Engineer: The target is the ribonuclease P protein component from Verrucomicrobiota.

Target sequence: MAAQTPERLRFGRDTRLKQGRDFARVRQQGQRLVIGCLIANWRPLAAECGSRLGVVTSRKVGSAVARNRARRLLREAFRLHQHELAQPLELVLVARPSIAGKGFADVEQDFLTTLRKAKLLK

Starting binder: DELEDLEYLGFIVMLAVEVGDEDALAYYKELREFIKSSDVPEEEKEKMKEQVRKVLKENDVKFPDFDQ

This is the structural model for those sequences.
């Protein structure tokens, strides 16, 4: 458990897309949808990989506090539902300005709608 | 890190244009201001400008150019 857990968690702990070439790869090779308060951009990964998530905002979402909240809401939606994915993904979520007025339930619903329309659910 | 911010903003602009998000112009203006004010190397700025120009052209979107 511990040895496999650290290795799997290490790969999965770096669940964030952090580099420009990661974003370029997902945009250029992936698919995209806009649903409600978010834009999703994704590409599938091989079954042995862990999913990776990038969450991005702009100043149009609001203050630094509002942007941090938006990132937390999107990461939480992903965390709760990533086991429902049919396959691992590199996934980028862009918070749209309308996220600022939404609670978690509404953000979660937009995220799930995105996954359904994109046919990314088991 | 300002290079990371450039990459985030450029990514947002290009996705917003591609999906027809009504906020695309606002993101583009934010990117223009960032390019003017940041210390990111000029070669990285020029790379980003060219990527965005291509996406705008491919989607028939007419924003004022970065250098105007």

Analyst: Every structure and effect here comes from a computed model of the interface, not from measurement.

Engineer: Binder Glu18 forms salt bridges with target Arg27 and Arg32, while binder Val19 rests against Arg32, Val34 and Ile39. Would E18D+V19M make a stronger or weaker candidate?

Analyst: Far weaker, the prediction says. Both salt bridges and position 19's contacts survive, but Asp18 stops packing against Arg32, and binder Asp23 leaves target Pro97. The shorter acid or the longer methionine may fit poorly.

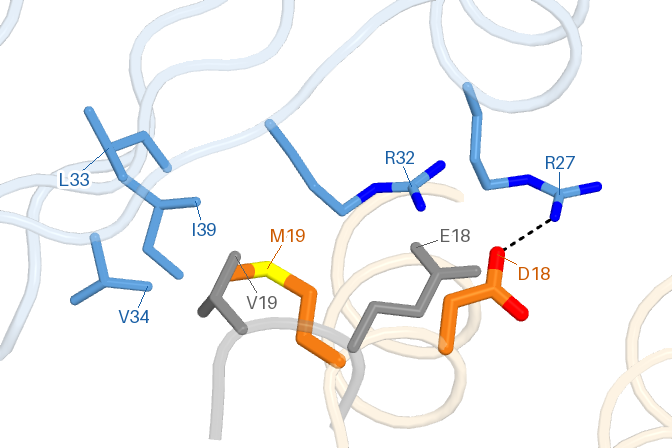
E18D+V19M near target Arg27, Arg32, Val34 and Ile39, with old side chains gray, new ones orange and target residues blue. Only one of the repeated predictions is pictured each time, with dashes for its possible hydrogen bonds; the text goes by what most predictions agree on, which may be fewer bonds.

Engineer: Binder Glu7, in the first helix, grazes target Gly20. Does E7D make the binder stick better?

Analyst: No, predicted binding stays roughly where it was. Asp7 settles against Gly20, apparently adding little.

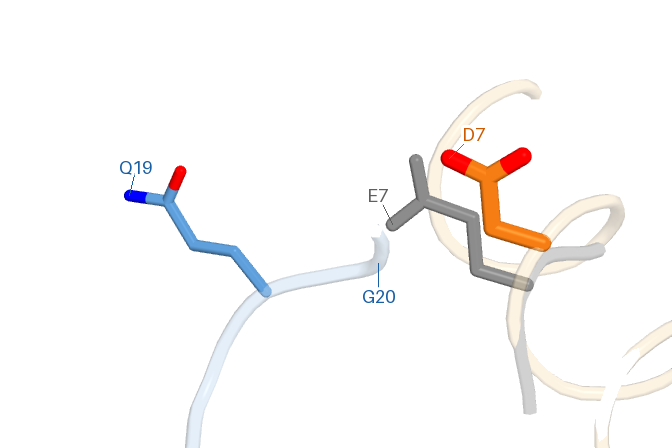
E7D beside target Gln19 and Gly20.

Engineer: Binder Leu15 contacts the target's strands at Arg32, Ile39 and Asn41, and binder Asp23 meets Pro97. Is L15S+D23Y worth pursuing?

Analyst: Yes, it is predicted to bind better and becomes the best design so far. Ser15 hydrogen-bonds to Asn41, Tyr23 lies against Pro97, and binder Ile12 gains target Ser58. Aromatic rings often suit proline, though neither swap is isolated here.

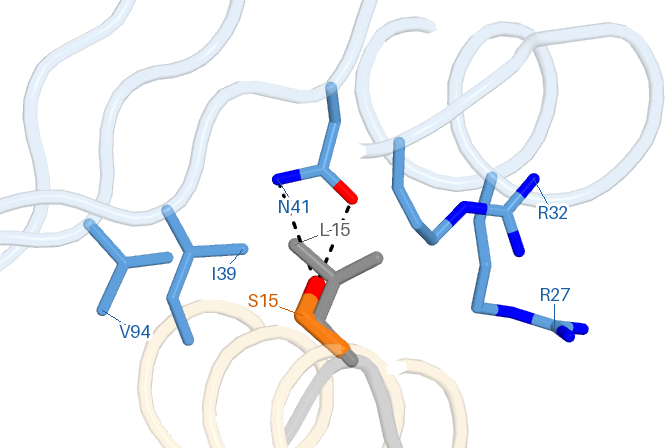
L15S among target Arg32, Ile39 and Asn41.

Engineer: On that design, binder Leu9 only brushes target Ser58. Would L9H hurt?

Analyst: Yes, it's predicted to hurt. His9 has no stable target contact, and binder Ile12 and Tyr27 lose target Ser58 and Lys60, respectively. Leucine may help position those residues.

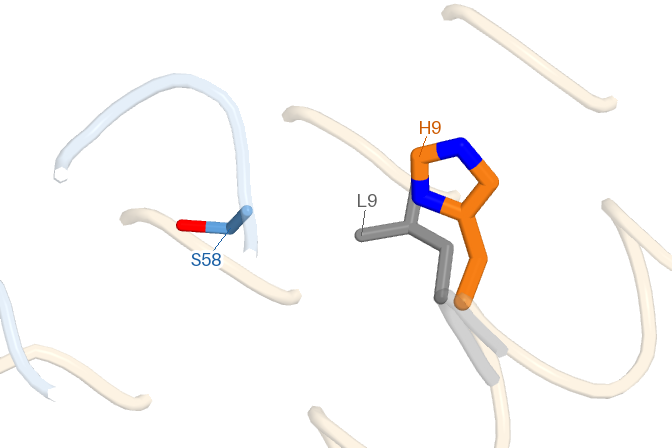
L9H near target Ser58.

Engineer: Binder Tyr8 touches target Phe23 and Val56, binder Ser15 bonds to Asn41, and binder Glu22 skims Arg96. Is Y8K+S15L+E22K harmful or helpful?

Analyst: Helpful, in the prediction, so all three carry forward. Lys8 keeps tyrosine's partners, Lys22 stays peripheral, and Leu15 again covers target Arg32, Ile39 and Asn41. Binder Glu18 also gains packing against target Arg27. Restored nonpolar bulk at 15 is a plausible reason, but the lysines could contribute.

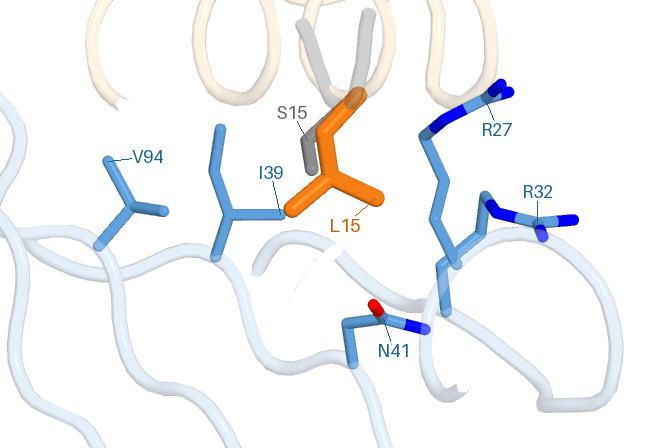
S15L facing target Arg32, Ile39 and Asn41.

Engineer: Binder Phe11 sits among target Phe23, Arg27, Asn41 and Val92, and binder Glu18 pairs with Arg27 and Arg32. Does F11N+E18R bind better?

Analyst: No, predicted binding is far worse, with no reliable placement on the target. Losing the ring and pointing a positive charge at two arginines could each be costly.

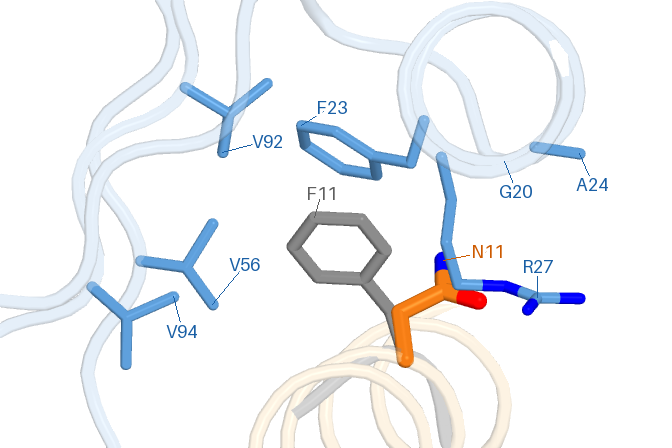
F11N laid onto the earlier design's pose, near target Phe23, Arg27 and Val92.

Engineer: Binder Ala26, in the second helix, touches target Lys60. Is A26E a stronger or weaker candidate?

Analyst: Neither; it is modelled as equivalent. Glu26 still touches Lys60, but the opposite charges form no salt bridge.

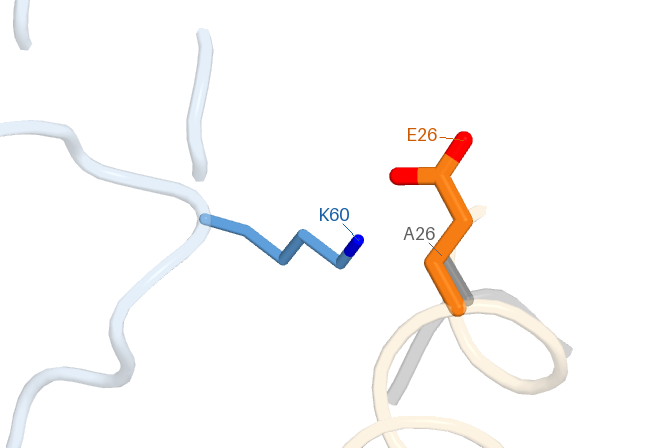
A26E beside target Lys60.

Engineer: Besides Glu18's arginine pairing, the binder's loop residue Asp21 contacts target Ile39 and bridges to Arg96, and binder Tyr27 meets Ser58 and Lys60. Does E18W+D21W+Y27I stick better?

Analyst: No, it is expected to bind far worse, and its position is uncertain. Replacing two arginine-facing acids with bulky rings probably hurts, though losing tyrosine may too.

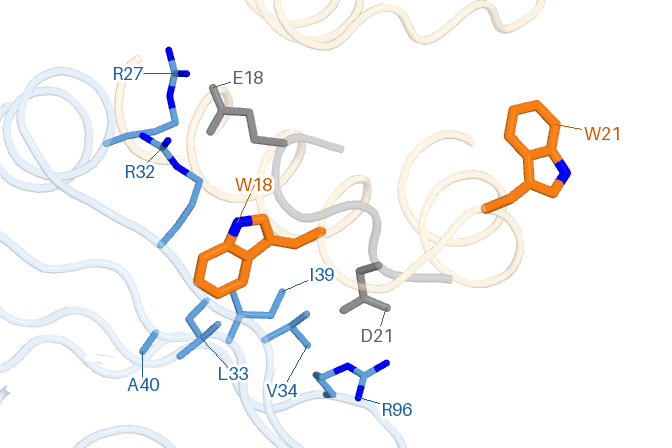
E18W+D21W laid onto the earlier design's pose, near target Arg27, Arg32, Ile39 and Arg96.

Engineer: Is F11N+A16I+V19I worth pursuing? Binder Phe11 fills the site by target Phe23, binder Ala16 grazes Ile39, and binder Val19 covers Arg32, Val34 and Ile39.

Analyst: No, computed binding is far worse, without a trustworthy bound arrangement. Both Asn11 mutants fare badly, which casts suspicion on ring loss, but the larger isoleucines might also crowd the interface.

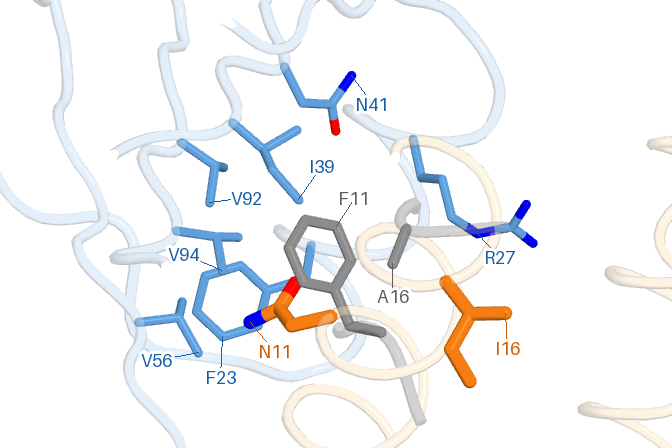
F11N+A16I laid onto the earlier design's pose, near target Phe23, Ile39 and Val92.

Engineer: Binder Glu4 hardly reaches target Lys18, and binder Ala26 rests on Lys60. Would E4D+A26D hurt?

Analyst: No, no real effect is predicted. Binder Asp4 and Lys8 hydrogen-bond to the target backbone at Gly20 and Lys18, respectively, while Lys8 loses target Val56. Asp26 keeps Lys60. The gains and loss may cancel.

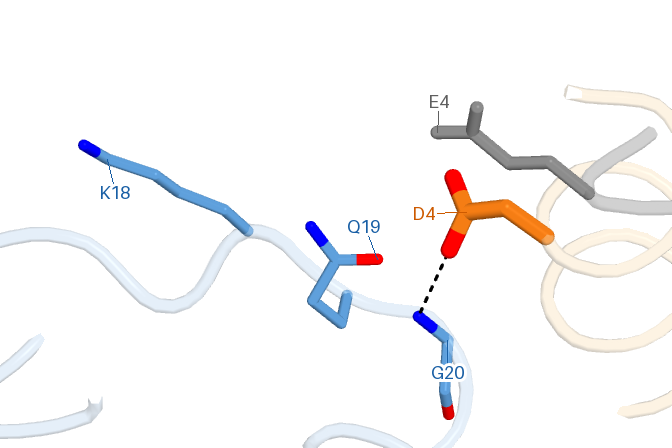
E4D beside target Lys18, Gln19 and Gly20.

Engineer: Binder Phe11 contacts target Phe23, Arg27, Asn41 and Val92. Is F11Y harmful or helpful to the complex?

Analyst: Helpful, by the prediction, and this mutant becomes the best design so far. Tyr11 keeps those contacts and adds a hydrogen bond to Asn41. With only one swap involved, the likely reason is a hydroxyl that finds a polar partner while the ring stays packed.

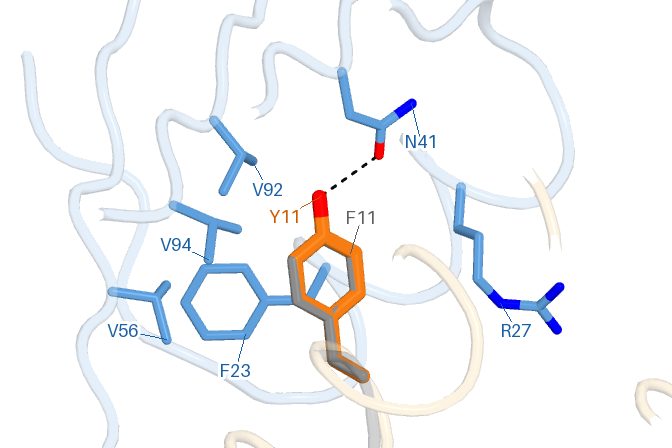
F11Y among target Phe23, Arg27, Asn41 and Val92.

Engineer: Binder Asp21 touches target Ile39 and pairs with Arg96, binder Tyr23 covers Arg96 and Pro97, and binder Ala26 meets Lys60. Does D21E+Y23E+A26K bind better?

Analyst: No, predicted binding drops sharply, and no dependable pose emerges. Lengthening the acid, removing the ring and placing lysine beside lysine are all possible causes.

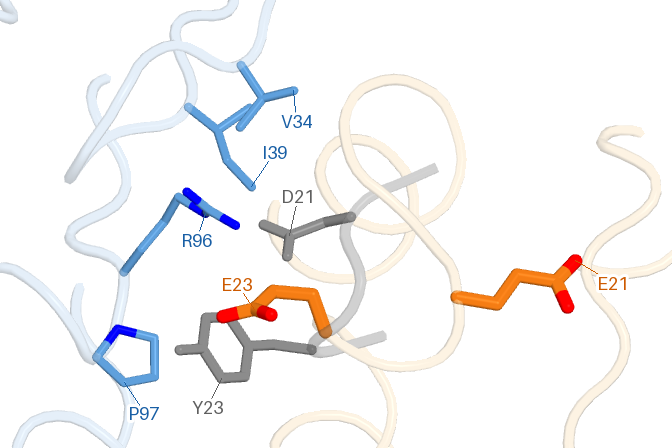
D21E+Y23E laid onto the earlier design's pose, near target Ile39, Arg96 and Pro97.

Engineer: Binder Val19 lies on target Arg32, Val34 and Ile39. Binder Glu30 leans on target Arg59, hydrogen-bonding to its backbone and to Ser58. Is V19N+E30L stronger or weaker?

Analyst: Much weaker, as modelled. Asn19 loses Ile39, Leu30 touches target Arg59 and Lys60 without hydrogen bonds, and binder Lys8 leaves target Val56. Each swap seems mismatched, one putting an amide on a greasy patch and the other a hydrocarbon against a polar loop.

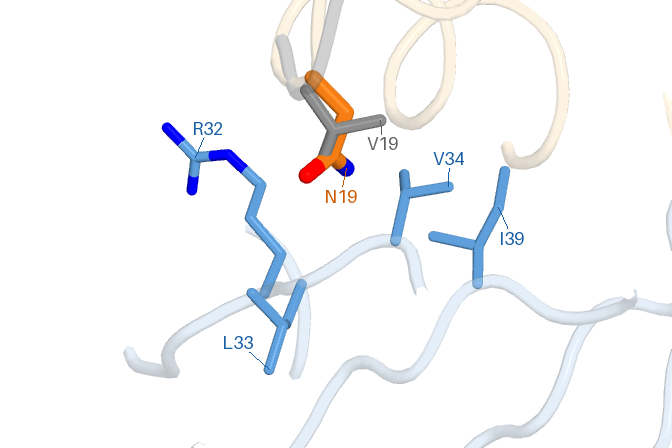
V19N facing target Arg32, Val34 and Ile39.

Engineer: Binder Lys8 contacts target Phe23 and Val56, while binder Lys22 skims Arg96. Does K8I+K22M improve sticking?

Analyst: No, expected binding stays about level. Both positions keep their partners, binder Ile12 gains target Thr57, and binder Asp21 adds packing on Arg96. Neither positive charge appears essential.

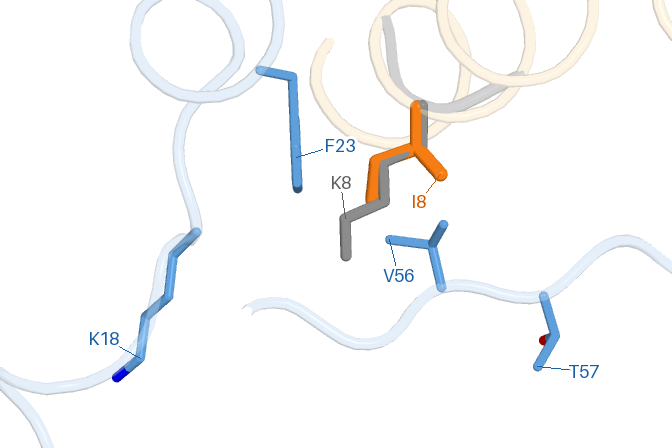
K8I near target Phe23 and Val56.

Engineer: Binder Tyr11 nestles among target Phe23, Arg27 and Val92 and bonds to Asn41. Is Y11R worth pursuing?

Analyst: No, it is predicted to bind far worse and cannot be placed with confidence. Arginine presumably sacrifices ring packing while bringing positive charge into a partly nonpolar site beside Arg27.

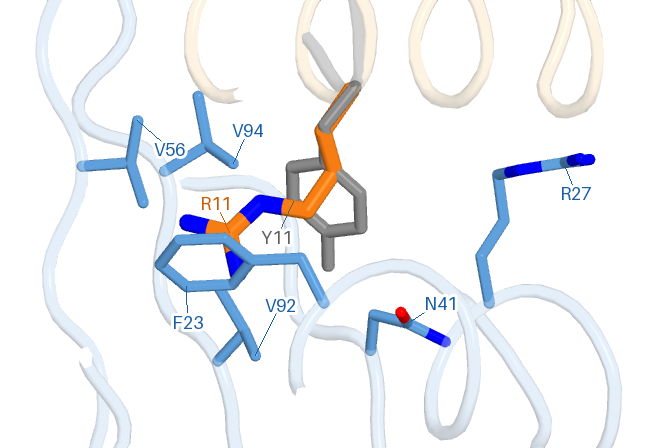
Y11R laid onto the earlier design's pose, near target Phe23, Arg27, Asn41 and Val92.

Engineer: Binder Lys8 lies along target Phe23 and Val56, and binder Met14 along Arg27. Would K8S+M14W hurt?

Analyst: Yes, it's predicted to hurt. Ser8 trades that packing for a hydrogen bond to target Gln19. Trp14 reaches target Arg27, Arg32 and Asn41, but binder Tyr11 and Glu18 lose Arg27, salt bridge included. Tryptophan may displace that arginine, and serine may be too short.

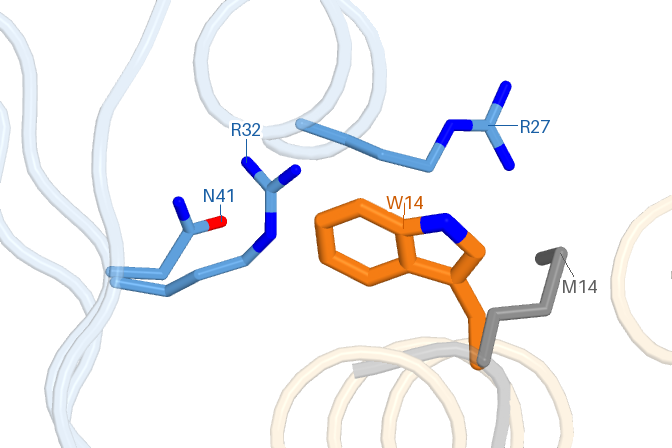
M14W beside target Arg27, Arg32 and Asn41.

Engineer: Binder Tyr11 bonds to target Asn41, and binder Leu15 covers Arg32, Ile39 and Asn41. Is Y11M+L15S harmful or helpful?

Analyst: Very harmful, the prediction suggests. Met11 keeps the ring's neighbours but lacks its hydrogen bond, and Ser15 only bonds to Asn41. Binder Tyr23 loses target Arg96, and binder Glu30 its bond to target Ser58. Ser15 also appears in an earlier improvement, so the cost may come from methionine or from weakening both positions together.

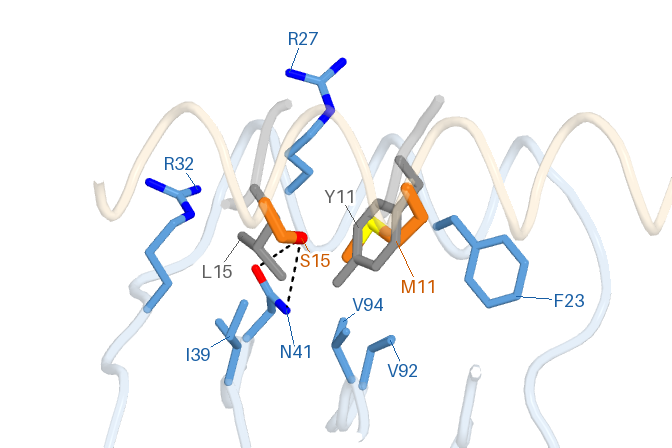
Y11M+L15S among target Phe23, Arg32, Ile39 and Asn41.

Engineer: With binder Tyr11 bonded to target Asn41, and binder Val19 on Arg32, Val34 and Ile39, does Y11F+V19T bind better?

Analyst: No, computed binding is worse. Phe11 gives up the hydrogen bond, undoing the earlier gain, and Thr19 loses Ile39. Threonine's polarity may add a cost, but its share is unclear.

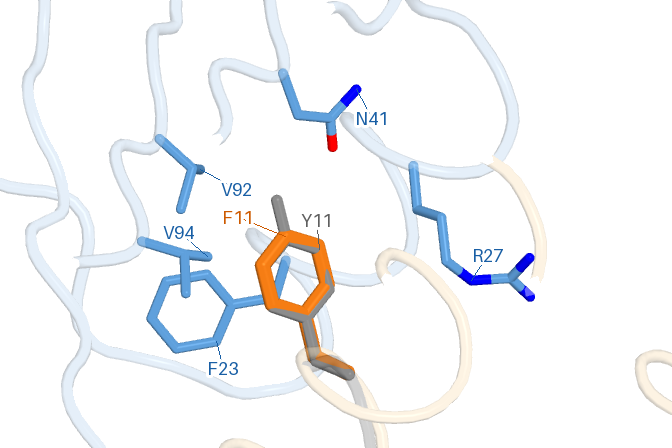
Y11F near target Phe23, Arg27 and Asn41.

Engineer: Binder Tyr11 and Leu15 both meet target Asn41, with leucine also on Arg32 and Ile39. Would Y11W+L15I be stronger or weaker?

Analyst: Far weaker, by the prediction. Trp11 reaches target Val94 and bonds to the backbone of target Phe23 instead of Asn41, while Ile15 exchanges Arg32 for target Arg27. Binder Tyr27 loses target Lys60, and binder Glu30 its bond to target Ser58. The larger ring or altered branching may shift the second helix off its contacts.

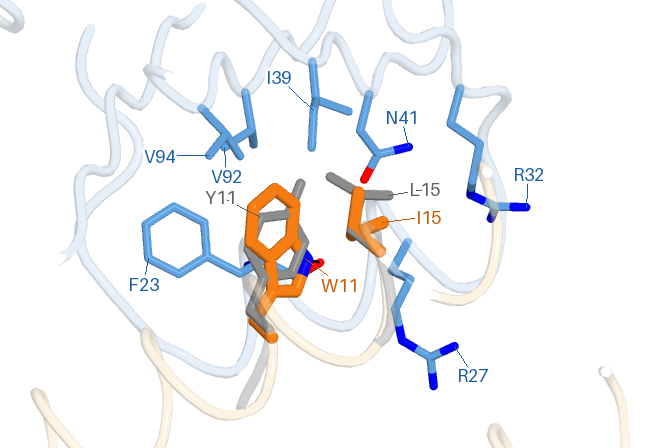
Y11W+L15I among target Phe23, Arg27, Asn41 and Val94.

Engineer: Which design is best overall?

Analyst: The one carrying Y8K+F11Y+E22K+D23Y. It is predicted to bind far better than the start, with a confidently modelled interface.

Final binder: DELEDLEKLGYIVMLAVEVGDKYALAYYKELREFIKSSDVPEEEKEKMKEQVRKVLKENDVKFPDFDQ

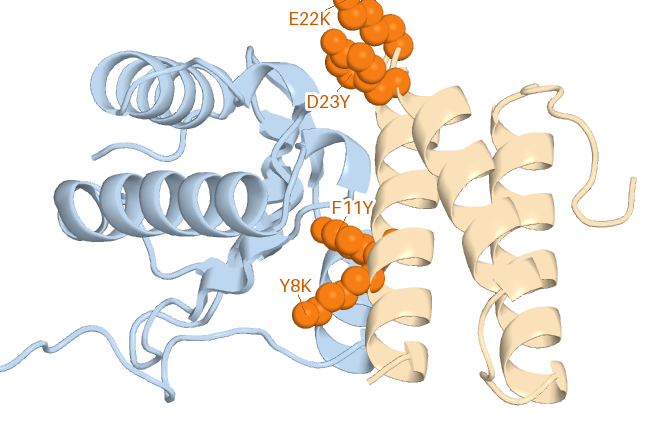
The whole final complex, with the target pale blue, the binder pale orange and side chains that differ from the start as orange spheres.

Engineer: What does this target want from a binder?

Analyst: The predictions most clearly favor tyrosine at binder position 11, packed against target Phe23, Arg27 and Val92 and hydrogen-bonded to Asn41. Along the same helix, they favor Leu15 and Val19 over the strands around target Ile39, and Glu18 pairing with target Arg27 and Arg32. Binder position 8 seems to need enough hydrocarbon to reach target Phe23 and Val56, which lysine or isoleucine supplies.

Beyond that helix, the favored binder has Asp21 paired with target Arg96, Tyr23 on target Pro97, and Tyr27 and Glu30 along target Ser58 to Lys60. Apart from position 11, these preferences rest on combined swaps and are less certain. Binder positions 4, 7, 22 and 26 tolerate some change.

The predictions argue against arginine at 11 and histidine at 9, even though Leu9 scarcely meets the target. More tentatively, they discourage removing or resizing the arginine-facing acids, making 19 polar, or putting tryptophan at 11 or 14, where new contacts come with the loss of existing ones.